# An antibody Fv against protein adenylyltransferase

The starting design is an antibody Fv that sits across a largely helical surface of protein adenylyltransferase.

Target sequence: MITLQEIINTIRKLKDEIKKKYKVTSIGVFGSYIRAEQKEDSDIDILVDFADGADLIDLIELENFLIERLNFKVDVVPKRALREEFKDAILREVAYI

Starting design: VH: QVQLQESGPGLVKPSETLSLTCTVSGFPVSYNIWHWVRQAPGKGLEWLGVIDLDQKTYYNTPFTSRLTISVDTSKNQFSLKLSSVTAADTAVYYCARSGHSYLDHWGQGTLVTVSS VL: EIVLTQSPDFQSVTPKEKVTITCRASQSVRTNLHWYQQKPDQSPKLLIKHGKFLESGIPSRFSGSGSGTDFTLTINSLEAEDAATYYCQQSRNLLFTFGQGTKLEIK

All structures and binding effects here are computed predictions, not experimental findings. Binder residues are labelled heavy or light and numbered sequentially along each chain.

Heavy Ile33, Val50, Asp52 and Tyr58 gather with light Leu94 around target Leu56. Heavy His100 meets target Leu59 and Glu63, while heavy Asp54 forms a salt bridge with target Arg80. The light chain also covers target residues from Ile60 to Lys73.

Each variant is compared with the running best, initially this design, and its mutations carry forward only if it takes that place.

## Proline in place of both heavy Val50 and light Phe53

Problem: Plainly, does this pair help or harm binding?

Solution: It greatly harms predicted binding. Heavy Val50 rests against target Leu56, and light Phe53 against target Phe72 and Lys73, but the variant cannot be placed reliably. Proline may distort either loop's backbone.

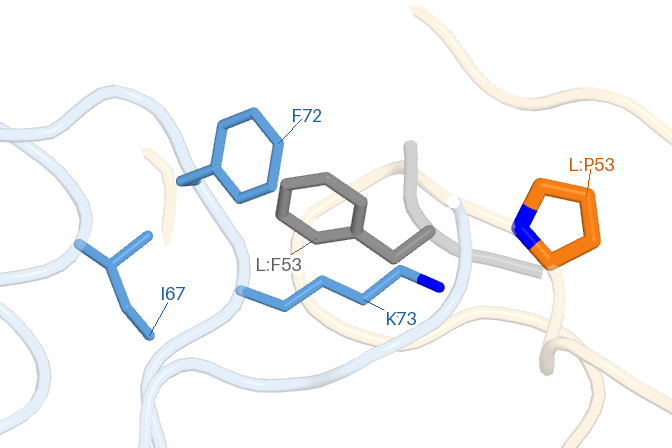
Proline in place of light Phe53, overlaid on the earlier pose, with the old side chain gray, the new orange, and target Ile67, Phe72 and Lys73 blue. Here and below, any dashes link polar atoms that lie close in one sampled model; the description keeps to bonds found in a majority of the models.

## Tyrosine in place of light Phe53

Problem: Could you say whether the binder now attaches better?

Solution: No, it is predicted to attach about as before. Tyrosine keeps the ring contacts with target Phe72 and Lys73 and adds hydrogen bonds to the Asn71 and Phe72 backbone. These may merely replace bonds to water.

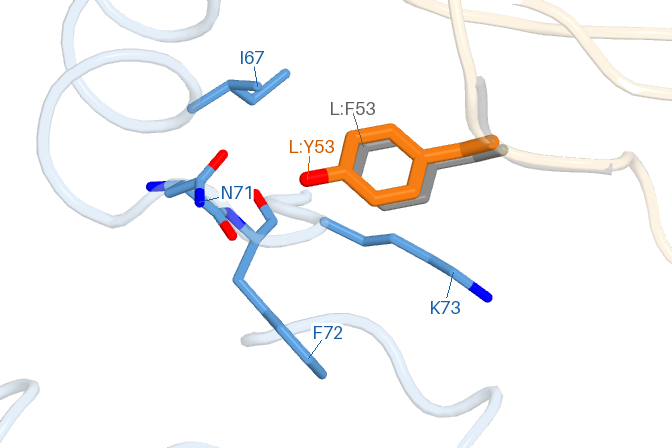
Tyrosine in place of light Phe53, beside target Asn71, Phe72 and Lys73.

## Valine, isoleucine and lysine in place of heavy Asp52, Tyr58 and His100; tyrosine in place of light Phe53

Problem: How do these mutations change affinity?

Solution: They sharply lower predicted affinity. The original heavy residues contact target Leu56, Ile57, Leu59 and Glu63, among others. The variant has no dependable pose, so the cause remains unresolved.

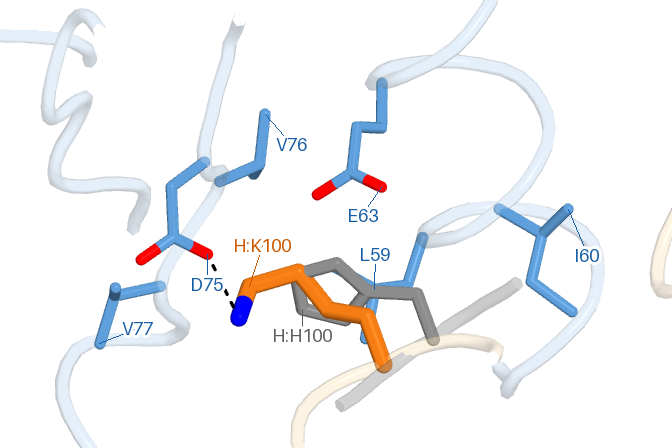
Lysine in place of heavy His100, near target Leu59, Glu63 and Asp75.

## Phenylalanine, valine, asparagine and tyrosine in place of heavy Tyr31, Tyr58, Gly99 and His100

Problem: Does this set help or harm?

Solution: It severely harms modelled binding. Contacts with target Ala81, Leu56 and Leu59 are at stake, and their fate is uncertain. Shrinking heavy Tyr58 or crowding the third heavy loop could contribute.

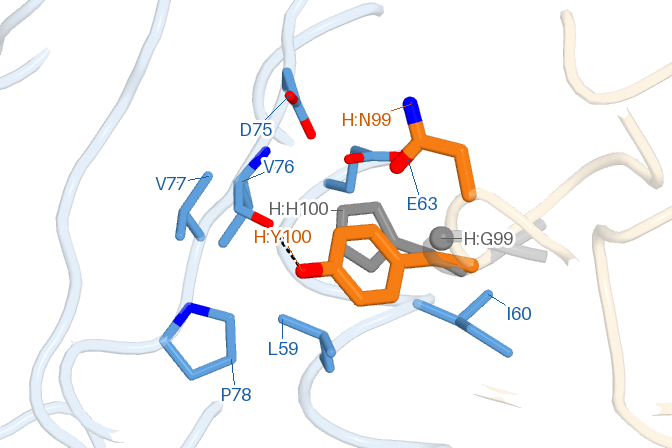
Asparagine and tyrosine in place of heavy Gly99 and His100, near target Leu59, Glu63 and Val76.

## Isoleucine in place of heavy His100

Problem: Does the binder attach better afterward?

Solution: Yes, it is predicted to attach better, and this becomes the running best. Histidine's hydrogen bonds to target Glu63, Asp75 and the Val76 backbone disappear, as does heavy Tyr58's to target Leu56. Isoleucine keeps the packing against target Leu59 and Glu63 and adds Ile60 and Val76, suggesting that this patch rewards nonpolar fit.

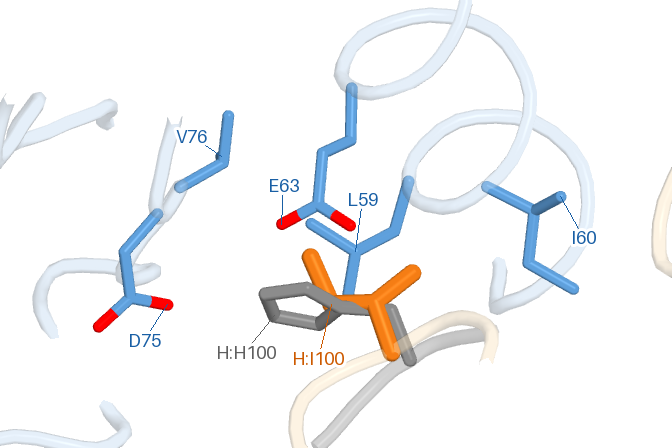
Isoleucine in place of heavy His100, among target Leu59, Ile60, Glu63 and Val76.

## Phenylalanine and arginine in place of heavy Gly26 and Asp52

Problem: What happens to affinity?

Solution: Computed affinity falls steeply. Heavy Gly26 only grazes target Arg83, while heavy Asp52 lies against target Leu56. Arginine may be too bulky there, though no trustworthy pose shows this.

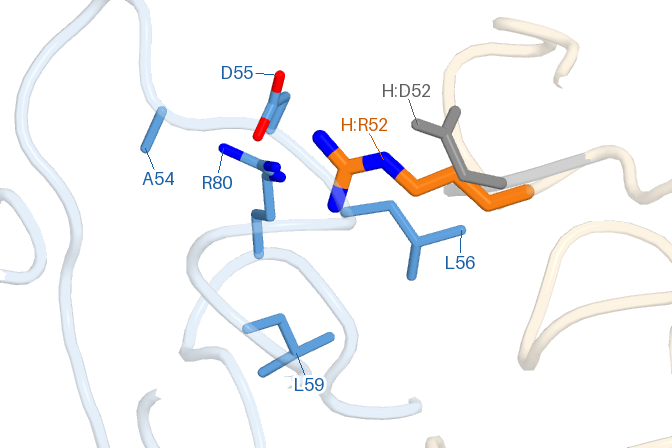
Arginine in place of heavy Asp52, near target Asp55, Leu56 and Arg80.

## Glutamine in place of heavy Pro28

Problem: Does this mutation help or harm?

Solution: Neither, really, by prediction. Proline's faint contact with target Arg83 goes, as does heavy Tyr31's packing there, while heavy Leu53 gains contact with target Arg80. These shifts may balance.

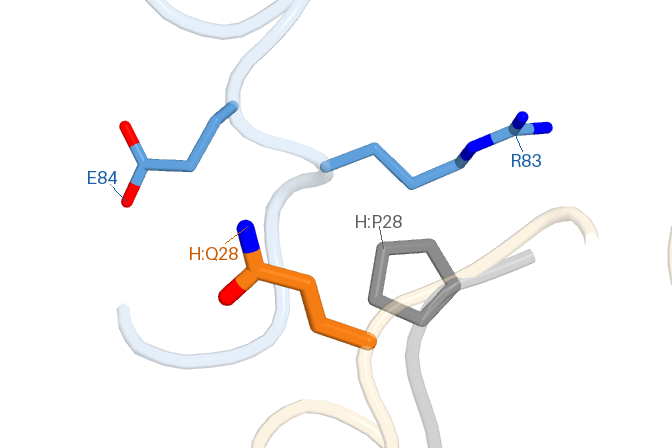
Glutamine in place of heavy Pro28, near target Arg83 and Glu84.

## Arginine and serine in place of heavy Tyr31 and Asp52; histidine and threonine in place of light Arg30 and Ser56

Problem: Would you say this variant attaches better?

Solution: No, it is expected to attach less well. Heavy Arg31 gains a salt bridge with target Glu84, but light His30 reduces the bridge with target Glu68 to a hydrogen bond. Heavy Ser52 still touches target Leu56, yet heavy Asp54 loses its bridge with target Arg80. Light position 56 makes no lasting contact. The lost charge pairs may outweigh the new one.

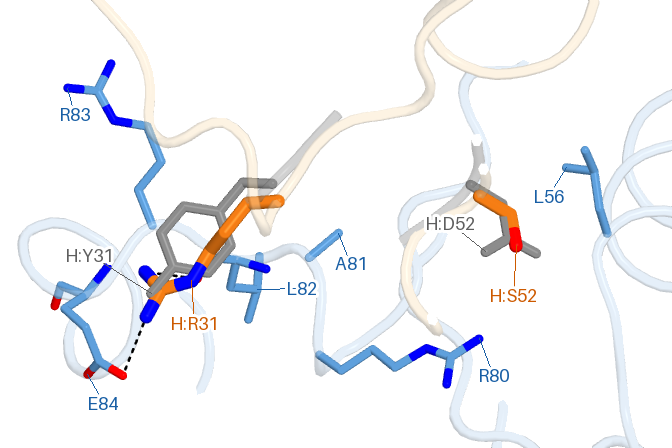
Arginine and serine in place of heavy Tyr31 and Asp52, with target Leu56, Arg80 and Glu84.

## Histidine in place of heavy Tyr58; glycine in place of light Arg92

Problem: How does this pair change affinity?

Solution: It leaves predicted affinity about unchanged. Heavy position 58 lets go of target Leu56, and light position 92 stops brushing target Glu61 and Asn64. These contacts appear dispensable here.

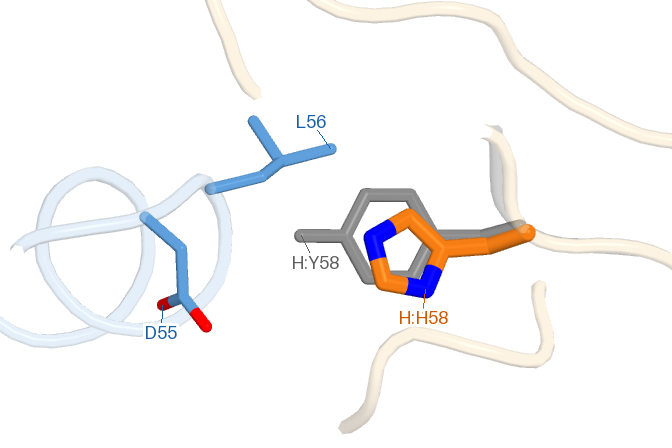
Histidine in place of heavy Tyr58, near target Asp55 and Leu56.

## Aspartate in place of heavy Ser101

Problem: Put plainly, does this help or harm?

Solution: It harms predicted binding. Serine skims target Ile60, Glu63 and Asn64. Aspartate presses against Ile60 but brings negative charge close to Glu63. Repulsion is a likely cause, and some packing elsewhere is lost too.

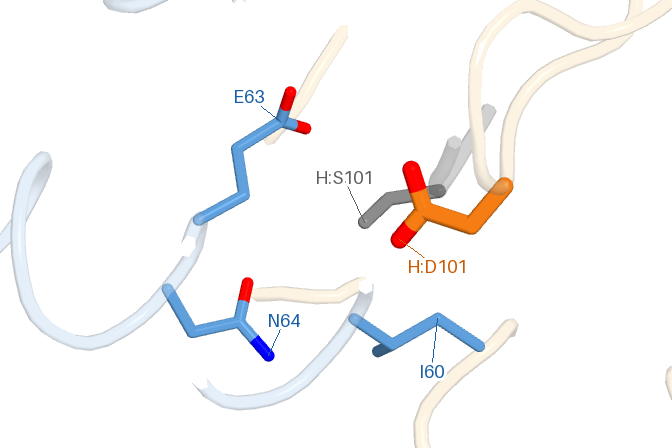
Aspartate in place of heavy Ser101, beside target Ile60, Glu63 and Asn64.

## Arginine in place of both heavy Tyr31 and light Lys52

Problem: Does the binder attach better than before?

Solution: Yes, modelled attachment improves, and both mutations join the running best. Heavy Arg31 keeps contact with target Ala81, trading tyrosine's packing against Leu82 and Arg83 for a Leu82 backbone hydrogen bond and a Glu84 salt bridge. Light Arg52 bonds to target Asn71 as lysine does. The new charge pair may help, but neither mutation is tested alone.

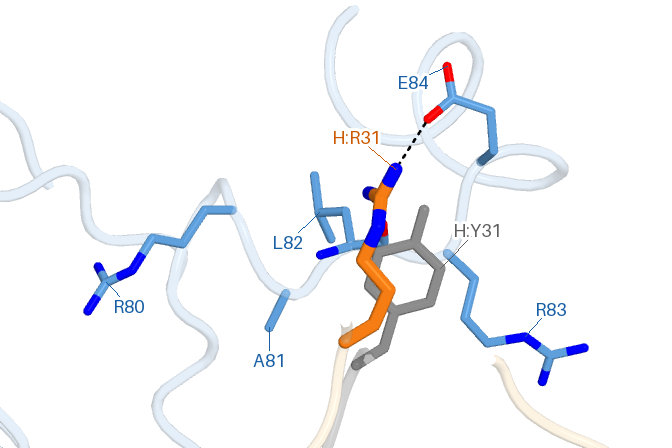
Arginine in place of heavy Tyr31, beside target Ala81, Leu82 and Glu84.

## Leucine in place of light Asn32

Problem: How does affinity respond?

Solution: Computed affinity stays about level. Leucine gives up a hydrogen bond to target Asn64 but still touches it and reaches Ile60. Light Thr31 now bonds to target Asn64, perhaps compensating.

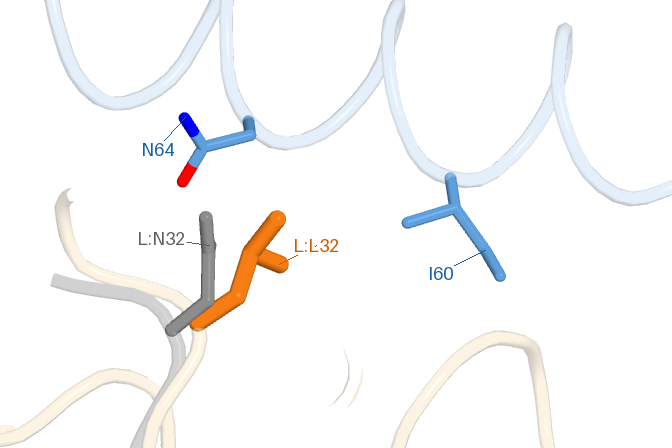
Leucine in place of light Asn32, beside target Ile60 and Asn64.

## Tyrosine and glutamine in place of light Arg30 and Phe53

Problem: Do these mutations help or harm?

Solution: They harm predicted binding. Tyrosine touches target Glu68 without arginine's salt bridge, and glutamine keeps target Lys73 but loses Phe72. Light Arg52's bond to target Asn71 also goes. Any of these losses could matter.

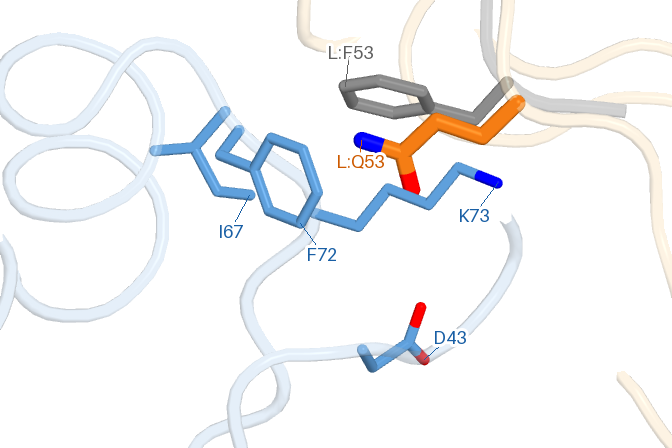
Glutamine in place of light Phe53, near target Ile67, Phe72 and Lys73.

## Methionine in place of heavy Asp52

Problem: Could you say whether attachment improves?

Solution: No, the variant is predicted to attach far less well. Methionine still touches target Leu56, but heavy Ile33 and Val50 no longer do, and heavy Asp54's bridge with target Arg80 breaks. Since the serine variant also loses that bridge, aspartate may be holding the loop in shape.

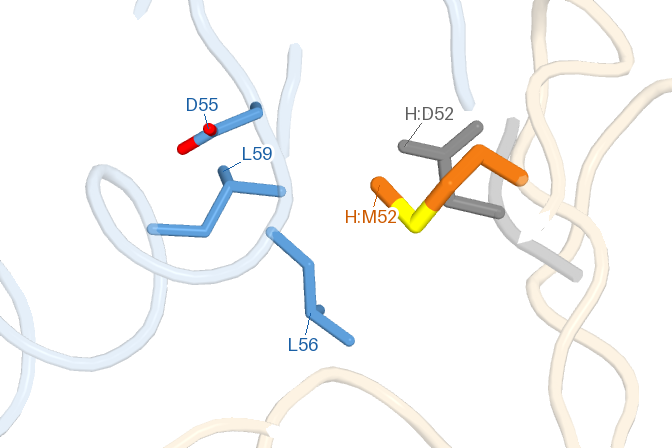
Methionine in place of heavy Asp52, near target Asp55, Leu56 and Leu59.

## Alanine in place of light Leu94

Problem: How does this mutation change affinity?

Solution: It raises predicted affinity, giving a new running best. Alanine keeps target Leu56 but loses Ile60, and other packing on both thins. Meanwhile light His50 gains a hydrogen bond to target Glu63, and light Arg30 reaches target Asn64. The smaller side chain may let the light chain settle differently.

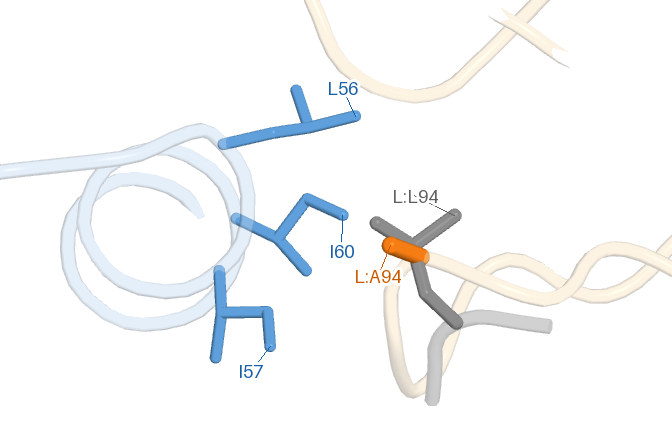
Alanine in place of light Leu94, near target Leu56, Ile57 and Ile60.

## Lysine in place of heavy Arg31; leucine, lysine and valine in place of light Asn32, Arg92 and Phe96

Problem: Does this combination help or harm?

Solution: It helps predicted binding and becomes the running best. Heavy Lys31 keeps the bridge with target Glu84, adds an Arg80 backbone hydrogen bond and avoids arginine's closeness to target Lys87, possibly easing repulsion. Light Leu32 again trades a hydrogen bond for contact with target Ile60. Light Lys92 loses a bridge with target Glu61, and light Val96 a faint touch on target Ile60. No single mutation can take the credit.

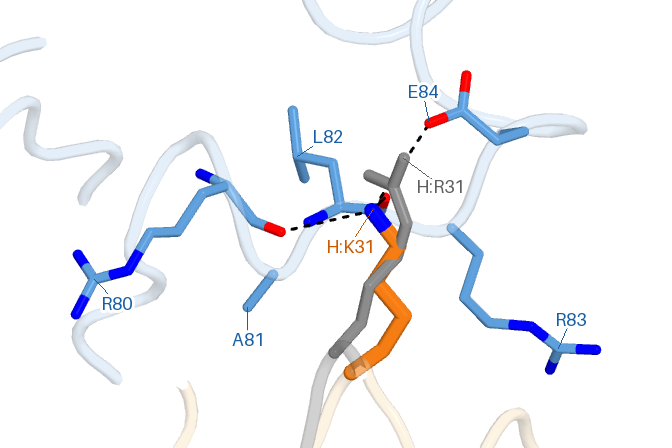
Lysine in place of heavy Arg31, beside target Arg80, Leu82 and Glu84.

## What this target wants

That last variant is the overall best, with far better predicted binding than the start.

Final design: VH: QVQLQESGPGLVKPSETLSLTCTVSGFPVSKNIWHWVRQAPGKGLEWLGVIDLDQKTYYNTPFTSRLTISVDTSKNQFSLKLSSVTAADTAVYYCARSGISYLDHWGQGTLVTVSS VL: EIVLTQSPDFQSVTPKEKVTITCRASQSVRTLLHWYQQKPDQSPKLLIKHGRFLESGIPSRFSGSGSGTDFTLTINSLEAEDAATYYCQQSKNALVTFGQGTKLEIK

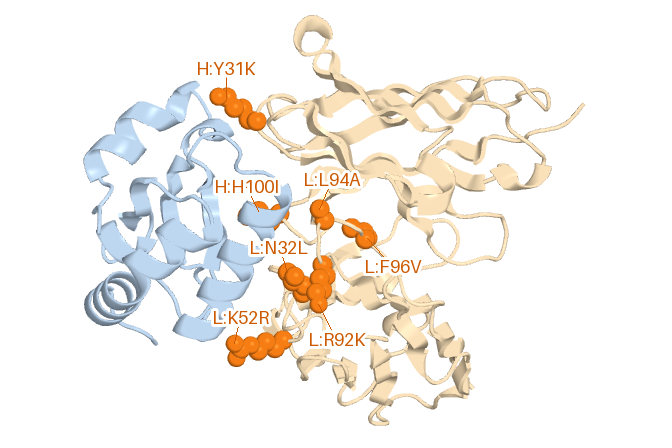
The final complex, with the target pale blue, the binder pale orange and side chains that differ from the start as orange spheres.

The predictions favor a nonpolar center: isoleucine at heavy 100 against target Leu59, Ile60 and Val76, with heavy Val50 and a small residue at light 94 against target Leu56. They also favor keeping heavy Asp52, along with heavy Asp54's bridge to target Arg80.

At the edges, where the evidence comes mostly from combined mutations, they favor positive side chains at heavy 31 and light 30, facing target Glu84 and Glu68, and an aromatic ring at light 53 against target Phe72. They argue against negative charge at heavy 101 beside target Glu63 and, less certainly, proline at heavy 50 or light 53.